Interviewer: The site on this target, a beta-phosphoglucomutase from Eubacteriales, features a phenylalanine on a helix, with a tryptophan and another phenylalanine nearby. The target sequence is: MKTRFDFGRFRCAIFDLDGTLLNSTDVWAKVDIDFLGKRNIEVPEDFIRKIKTHNFATGSKYVIERFNLDEKPEDIAKEWFDMAVQAYADDIDLKPGAADFLENLRQKGYKICIATASDRELYEACLKRNKIFDYFDNFTQSDEVERGKGFPDVYELAAKKCGFGADECVVFEDVYEAVCGAVNGDFYTVAVKDDASNGDIEKIKEKCNLFINDYYDLL

The starting design, an 88-residue minibinder, is: MKKKDKKATPVERKVLEEIEKIADEIEEIYRKKGKDEEIRERLIEILEILLEILEKMARERGLEDNEYFKEVLDKVSSLLIMIKYKHR

Backbone model:
């Protein structure tokens, strides 16, 4: 039909979350805009571009200085985190076809695993609300390995937890660095389109084994 | 005369220096062992205590405008945020 993916080749699927299974890469822009909205501050044209270069610590100081807020950096960071938790729990949906694809893998006897840099508090409630939490046999977080997703370490650990080698696993990712990490670890790597990575799309297509716009391409 | 020129006493400065040293040690421990959730939680607890001490010093000793005090406060606050919330 549409898919050229050979389901019989693999026994294990390893998924990233944000931008891969979850339509969540814009969540922080929404949090940043709503944060200013709660304070009745009109969002400057350059705000989202500027704040994207910051982490919680530097970002909280940036908004305090720019908007003359009488607030503590740690209180702002907590507010942003709590808003993100609520957004994941209430608003973040799956990528198109993700639920049907996970069910297809389950029916074929796949082990299904997560490899993510995301905080468990953010993603667990989101996965349960979207009714896909129970598909996953294992969860591996990037902080369980020494090197980030530019290297294969997290995917190798996820595969090991499920009892498989790299050649028995397929990895799903949306970010160029992570696609490189997975491919360089000898994982068959499916790249999933995400608008946050549009600037890298040609490099991603060149590096990955298969590029999909959404999971309906594999169904 | 400017009220923002308040200097820390020798004792207050020594306390700030020890807090800064502890924060530096916490940052190093986090880099090496921050993957251990139990260690991470203990580091957060210590940083929260340090932050509370600094806030009391500002309120009770009038140090909120002292330059070195602000540097130490920023270091402790930033480290707490980074360890507690990791990244965006």
């Amino acid at each position: 039909m549409k898919t050229r993916f050979d389901f019989g080749r693999f026994r294990c699927a390893i998924f990233d979350l944000d931008g891969t299974l979850l339509n969540s890469t814009d969540v922080w822009a929404k949090v940043d805009i709503d944060f200013l909205g709660k304070r009745n501050i009109e969002v400057p044209e350059d705000f989202i571009r500027k704040i994207k270069t910051h982490n919680f610590a530097t970002g909280s100081k940036y908004v305090i200085e720019r908007f003359n807020l009488d607030e503590k950096p740690e209180d702002i960071a907590k507010e942003w985190f709590d808003m993100a938790v609520q957004a994941y729990a209430d608003d973040i949906d799956l990528k198109p076809g993700a639920a049907d694809f996970l069910e297809n893998l389950r029916q074929k006897g796949y082990k299904i695993c997560i490899a993510t840099a995301s905080d468990r508090e953010l993603y667990e409630a989101c996965l349960k609300r979207n009714k896909i939490f129970d598909y996953f046999d294992n969860f591996t977080q990037s902080d369980e390995v020494e090197r980030g997703k530019g290297f294969p370490d997290v995917y190798e650990l996820a595969a090991k937890k499920c009892g498989f080698g790299a050649d028995e696993c397929v990895v799903f990712e949306d970010v160029y660095e992570a696609v490189c990490g997975a491919v360089n670890g000898d994982f068959y790597t499916v790249a999933v389109k995400d608008d946050a990575s549009n600037g890298d799309i040609e490099k991603i297509k060149e590096k990955c084994n298969l590029f999909i716009n959404d999971y309906y391409d594999l169904l | 005369m400017k009220k923002k020129d308040k200097k820390a006493t020798p004792v207050e400065r020594k306390v700030l220096e020890e807090i800064e040293k502890i924060a530096d040690e916490i940052e190093e421990i986090y880099r090496k062992k921050g993957k251990d959730e139990e260690i991470r939680e203990r580091l957060i607890e210590i940083l929260e205590i340090l932050l509370e001490i600094l806030e009391k010093m500002a309120r009770e000793r009038g140090l909120e405008d002292n330059e070195y005090f602000k540097e130490v406060l920023d270091k402790v606050s930033s480290l707490l945020i980074m360890i507690k919330y990791k990244h965006r």

What kind of evidence are we discussing?

Designer: Every structure and binding outcome here comes from prediction, and none is measured. Each step mutates the best binder so far, the incumbent, and is compared with it.

Interviewer: We begin with K35L, D74N and I81T. Binder Lys35 rests against target Asp143, and binder Asp74 pairs with target Lys61. Ile81, on the binder's third helix, contacts target Phe56, Ala57, Pro73, Glu74 and Ala77. How does the variant compare?

Designer: It is predicted to bind far worse, with no reliable placement on the target. Losing a salt bridge could hurt, as could putting a small polar threonine on a mostly nonpolar patch, but the mutations cannot be separated.

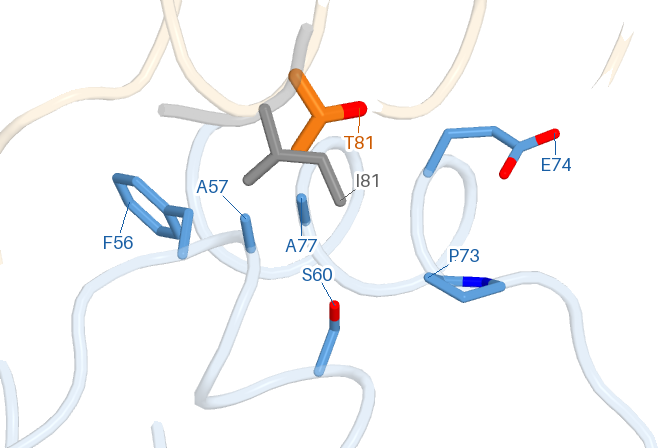
I81T beside target Phe56, Ala57, Pro73, Glu74 and Ala77, with the old side chain gray, the new one orange and target residues blue. Dashes in these pictures mark polar contacts in a single prediction; some don't hold up in repeat predictions, and the text doesn't count them.

Interviewer: Take I81M with Y85I. Binder Tyr85, a helical turn beyond Ile81, lies against target Phe56, Ala77, Lys78 and Phe81. Does the hold change?

Designer: Yes, the modelled hold is far weaker, and no convincing complex emerges. Both replacements are hydrophobic, so I infer that shape matters in at least one of these places.

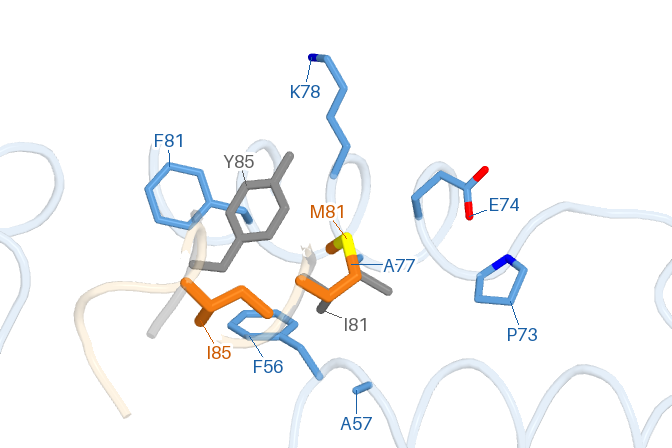
I81M and Y85I overlaid on the incumbent's pose, near target Phe56, Ala77 and Phe81.

Interviewer: Now S78T and R88K. Binder Ser78 only grazes target Ala57 and Lys61. The terminal Arg88 contacts target Trp28, Asn55 and Phe56 and forms a salt bridge to Asp32. Does affinity go up or down?

Designer: Up, in the prediction, and this becomes the incumbent. Thr78 hydrogen-bonds to target Lys61. Lys88 lies against target Trp28, Phe56 and Phe81, makes a backbone-to-backbone hydrogen bond with Phe56, and pairs with Asp119. Either set of contacts could account for the gain.

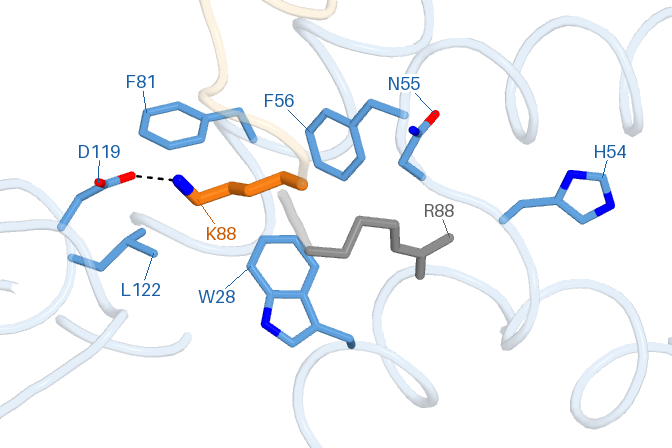
R88K among target Trp28, Phe56, Phe81 and Asp119.

Interviewer: What about K35R and E37D? The binder's loop residue Lys35 now touches target Asp143 and hydrogen-bonds to the backbone there and at Val145. Binder Glu37 sits near the like charge of Asp143.

Designer: Predicted binding is comparable, so neither is kept. Arg35 contacts target Asp143 and Glu144 and forms a salt bridge with Glu146, while Asp37 makes no lasting contact. The new bridge may simply offset the lost hydrogen bonds.

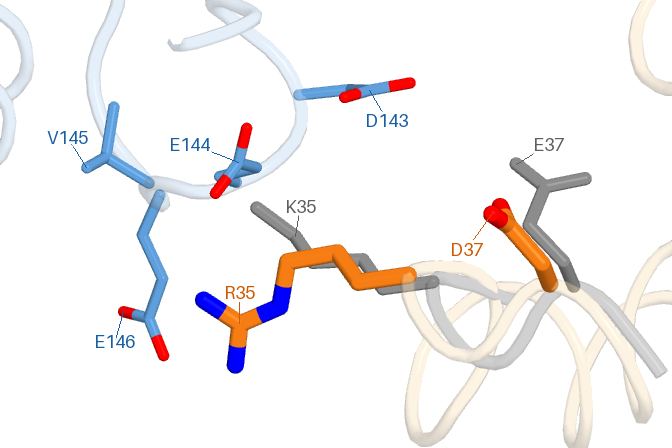
K35R and E37D beside target Asp143, Glu144, Val145 and Glu146.

Interviewer: Lys86, in the binder's tail, forms a salt bridge with target Asp143. With K86G, does the binder hold on any differently?

Designer: Yes, it is expected to lose much of its hold. Gly86 merely brushes target Phe56. Binder Lys88 shifts toward target Asp32, Asn55 and Trp80, giving up its backbone bond to Phe56 and its contact with Phe81. The bridge probably anchors the tail, and glycine's flexibility may add to the damage.

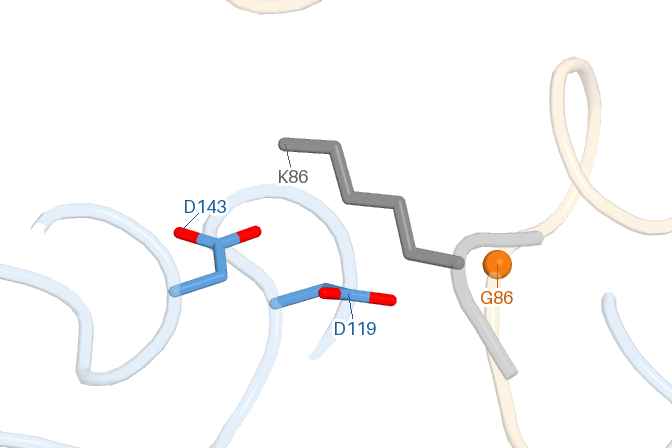
K86G with target Asp119 and Asp143.

Interviewer: Consider E55Q with S77H. Glu55, on the binder's second helix, pairs with target Lys72 but lies near the negative target Glu74. Binder Ser77 hydrogen-bonds to that glutamate. Which way does affinity move?

Designer: Sharply down by prediction, with no dependable binding position. Glutamine gives up a salt bridge, and histidine may be too bulky for the serine's place. I cannot tell which matters more.

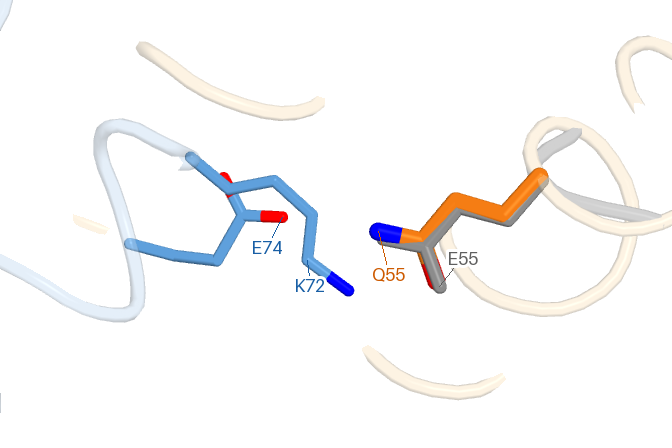
E55Q overlaid on the incumbent's pose, beside target Lys72 and Glu74.

Interviewer: In the incumbent, binder Tyr85 contacts target Phe56, Ala77 and Phe81. How does Y85N alone compare?

Designer: Its computed binding is far worse, and it finds no settled pose. Asparagine is short and polar, so it presumably cannot cover the target's phenylalanines as a broad ring does.

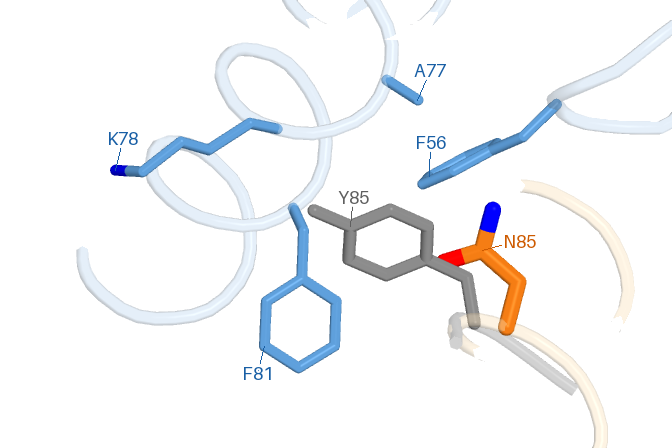
Y85N overlaid on the incumbent's pose, near target Phe56, Ala77 and Phe81.

Interviewer: Suppose we combine K35V and Y85E, replacing the lysine at target Asp143 and Val145 and the tyrosine on that aromatic patch. Is the hold any different?

Designer: Yes, it is predicted to be far weaker, without a credible docking arrangement. Valine has no side-chain hydrogen bonds to offer, and glutamate brings charge to a nonpolar surface. Given Y85N, losing the ring could be explanation enough.

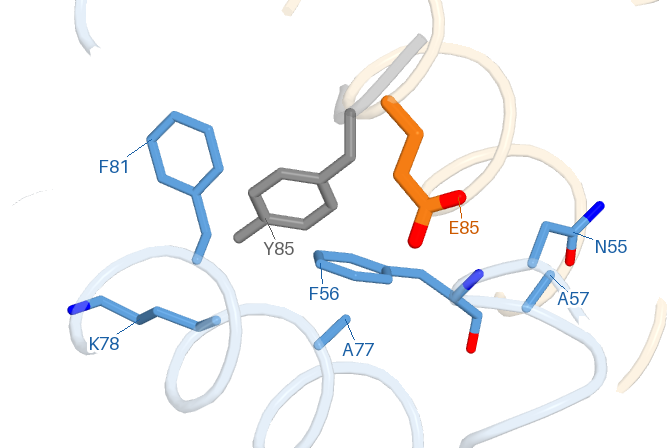
Y85E overlaid on the incumbent's pose, near target Phe56, Ala77, Lys78 and Phe81.

Interviewer: E55Y replaces the binder glutamate that pairs with target Lys72 and sits close to target Glu74. Up or down?

Designer: Predicted affinity goes up, and Tyr55 joins the incumbent. It lies against both target side chains and hydrogen-bonds to Glu74. Added packing and relief from charge repulsion seem to outweigh the lost salt bridge.

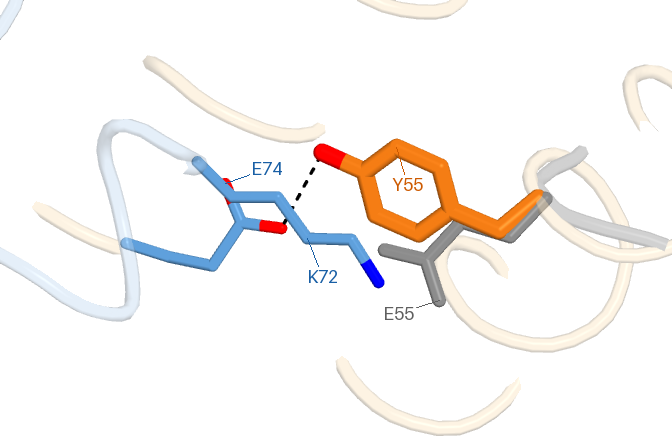
E55Y beside target Lys72 and Glu74.

Interviewer: K88R restores the original terminal residue. Binder Lys88 contacts target Trp28, Phe56 and Phe81, bonds to the Phe56 backbone and pairs with Asp119. How does it compare?

Designer: Modelled binding is about the same, and lysine stays. Arg88 returns to target Trp28, Asn55 and Phe56 and pairs with Asp32. Either long, positive side chain apparently serves. That hints that Thr78 supplied the earlier gain, although the background has since changed.

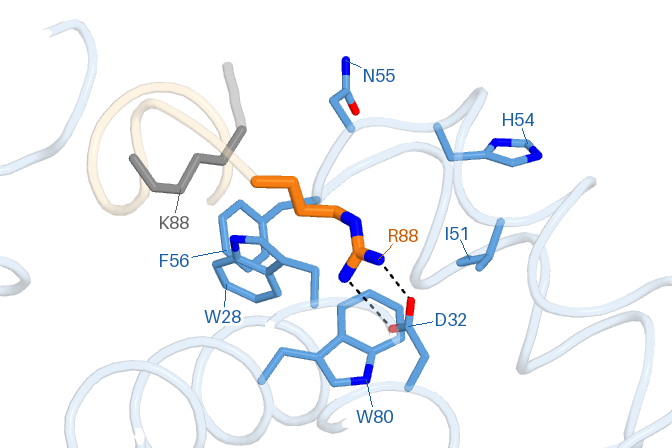
K88R among target Trp28, Asp32, Asn55 and Phe56.

Interviewer: Now pair K88R with Y55D, which also replaces the tyrosine lying on target Lys72 and Glu74. Does the hold change?

Designer: Yes, it loses hold in the prediction. Asp55 forms a salt bridge with target Lys72 but lacks the tyrosine's packing and hydrogen bond, while Arg88 sits as it did a step ago. Since K88R alone makes little difference, Y55D is the likely cause.

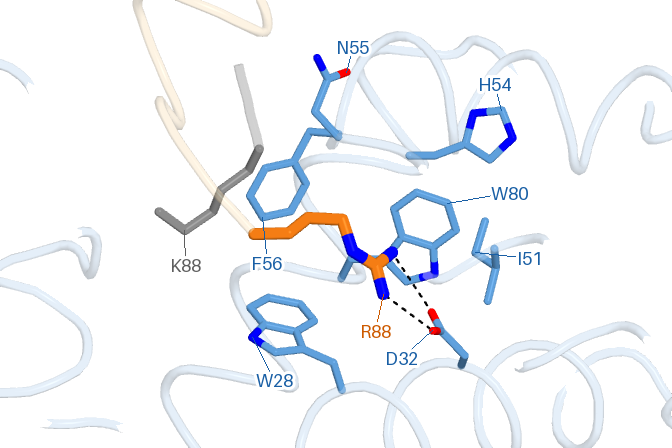
K88R near target Trp28, Asp32, Asn55 and Phe56.

Interviewer: Leu73, on the binder's third helix, has no persistent contact with the target. Does L73A push affinity up or down?

Designer: Neither direction, the prediction suggests, so the incumbent stands. Alanine makes no lasting contact either, as fits a position outside the interface.

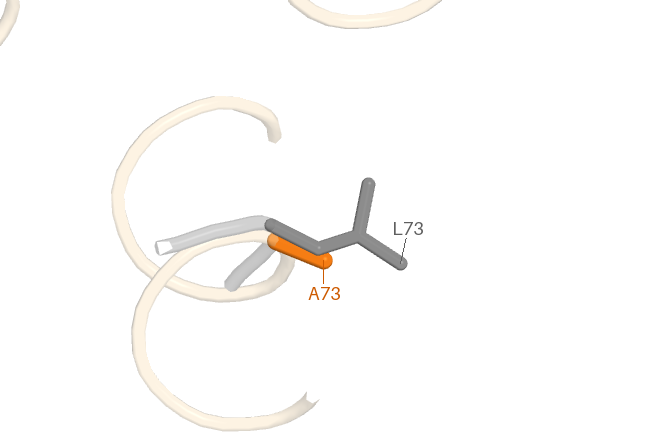
L73A, with no target residue close enough to be drawn.

Interviewer: Take T78Y with K88Y. Binder Thr78 hydrogen-bonds to target Lys61, and Lys88 spans the target's aromatic residues and pairs with Asp119. How does this one compare?

Designer: It is expected to bind worse. Tyr78 rests on target Ala57 without the bond to Lys61. Tyr88 contacts target Trp28, Phe56 and Leu122 and keeps the backbone bond, but has no salt bridge. The rings seem not to repay the lost polar contacts, though either mutation could be responsible.

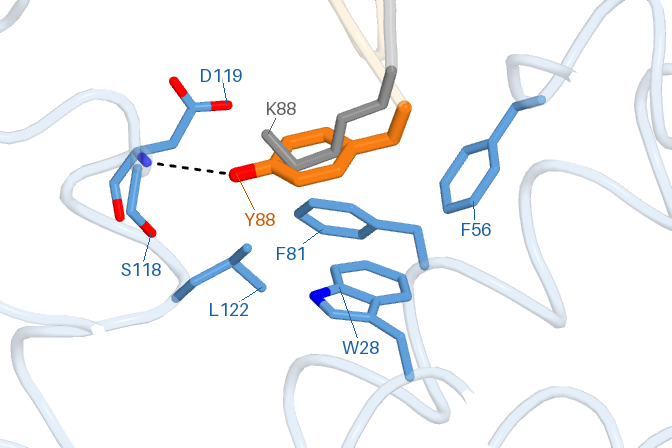
K88Y among target Trp28, Phe56, Asp119 and Leu122.

Interviewer: Next come M1S, K35R and L80Y. Binder Met1 has no stable target contact, Lys35 touches target Asp143 and bonds to the Val145 backbone, and Leu80 just reaches target Glu74. Any difference in hold?

Designer: Yes, it is predicted to hold on better, and all three mutations enter the incumbent. Ser1 remains out of contact, Arg35 only skims target Asp143 through Glu146, and Tyr80 settles against target Glu74. That fuller packing is a plausible reason, but no variant tests L80Y alone.

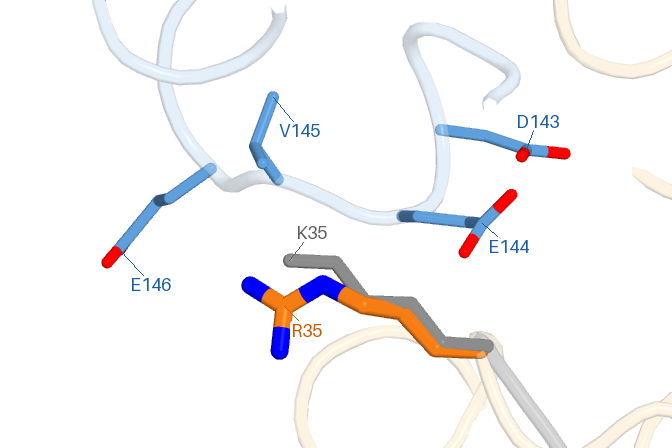
K35R beside target Asp143, Glu144, Val145 and Glu146.

Interviewer: Y85V puts a small hydrophobic residue where binder Tyr85 meets target Phe56, Ala77 and Phe81. Up or down?

Designer: Far down in computed affinity, with no trustworthy pose. Valine probably cannot reach across the patch, and it favors helices less. Being nonpolar does not appear to be enough here.

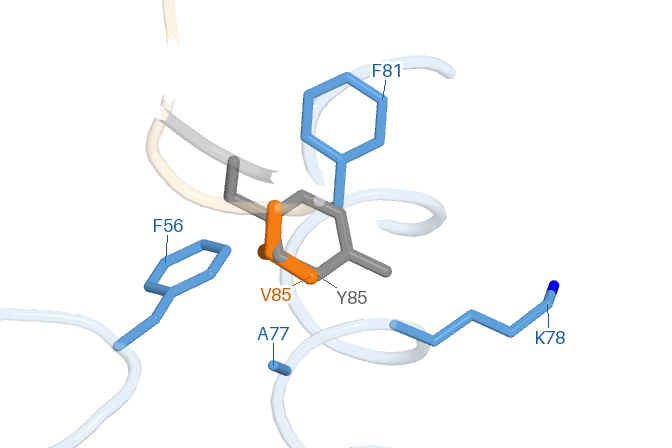
Y85V overlaid on the incumbent's pose, near target Phe56, Ala77 and Phe81.

Interviewer: And K86Y, replacing the binder lysine paired with target Asp143? How does that compare?

Designer: Predicted binding is far worse. Tyr86 makes only glancing contact with target Asp119, and binder Tyr85 gains contact with target Lys78. With glycine and tyrosine both faring badly, the missing positive charge is the simplest shared explanation.

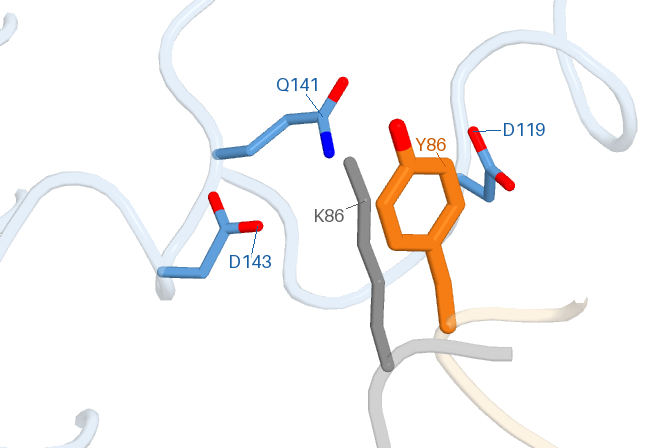
K86Y with target Asp119, Gln141 and Asp143.

Interviewer: I81A trims the binder isoleucine nestled among target Phe56, Ala57, Pro73, Glu74 and Ala77. Does the hold change?

Designer: Yes, the modelled hold drops steeply, and the binder has no well-defined position. Alanine suits a helix, so the likelier problem is the gap it leaves in the packing. The threonine and methionine variants fit a need for isoleucine's size and shape, though both carried other mutations.

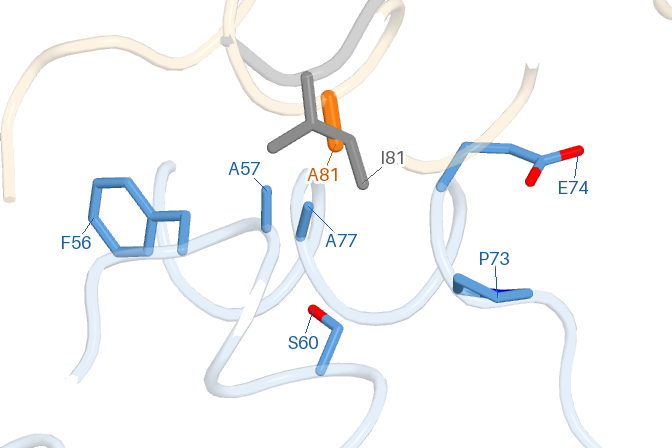
I81A near target Phe56, Ala57, Pro73, Glu74 and Ala77.

Interviewer: Which design comes out best overall?

Designer: The one carrying M1S, K35R, E55Y, S78T, L80Y and R88K. It is predicted to bind far better than the start, with a confidently modelled interface. Its sequence is: SKKKDKKATPVERKVLEEIEKIADEIEEIYRKKGRDEEIRERLIEILEILLEILYKMARERGLEDNEYFKEVLDKVSTLYIMIKYKHK

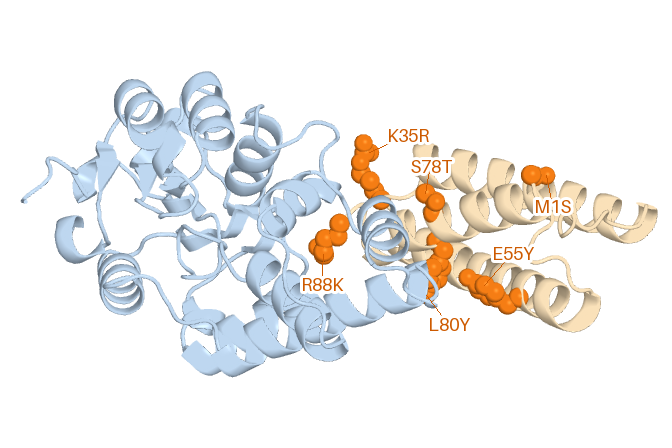
The final complex, with the target pale blue, the binder pale orange and the side chains that differ from the start as orange spheres.

Interviewer: So what does this target want from a binder?

Designer: The predictions favor a close-fitting hydrophobic center, with binder Ile81 among target Phe56, Ala57, Pro73 and Ala77, and the ring of Tyr85 against target Phe56 and Phe81. They also favor a positive tail, with Lys86 paired to target Asp143 and either lysine or arginine at 88, lying along the aromatics and reaching an aspartate.

Around target Lys72 and Glu74, they prefer tyrosine at binder position 55 to an acidic residue. Binder Leu51, Ser77 and Tyr80 also meet target Glu74, and binder Asp74 pairs with target Lys61, but none of these is tested alone. Threonine at 78 looks useful, although its bond to Lys61 is not a steady feature of the final model. What the predictions most clearly discourage is shrinking Ile81, removing the ring at 85, or giving up the charge at 86.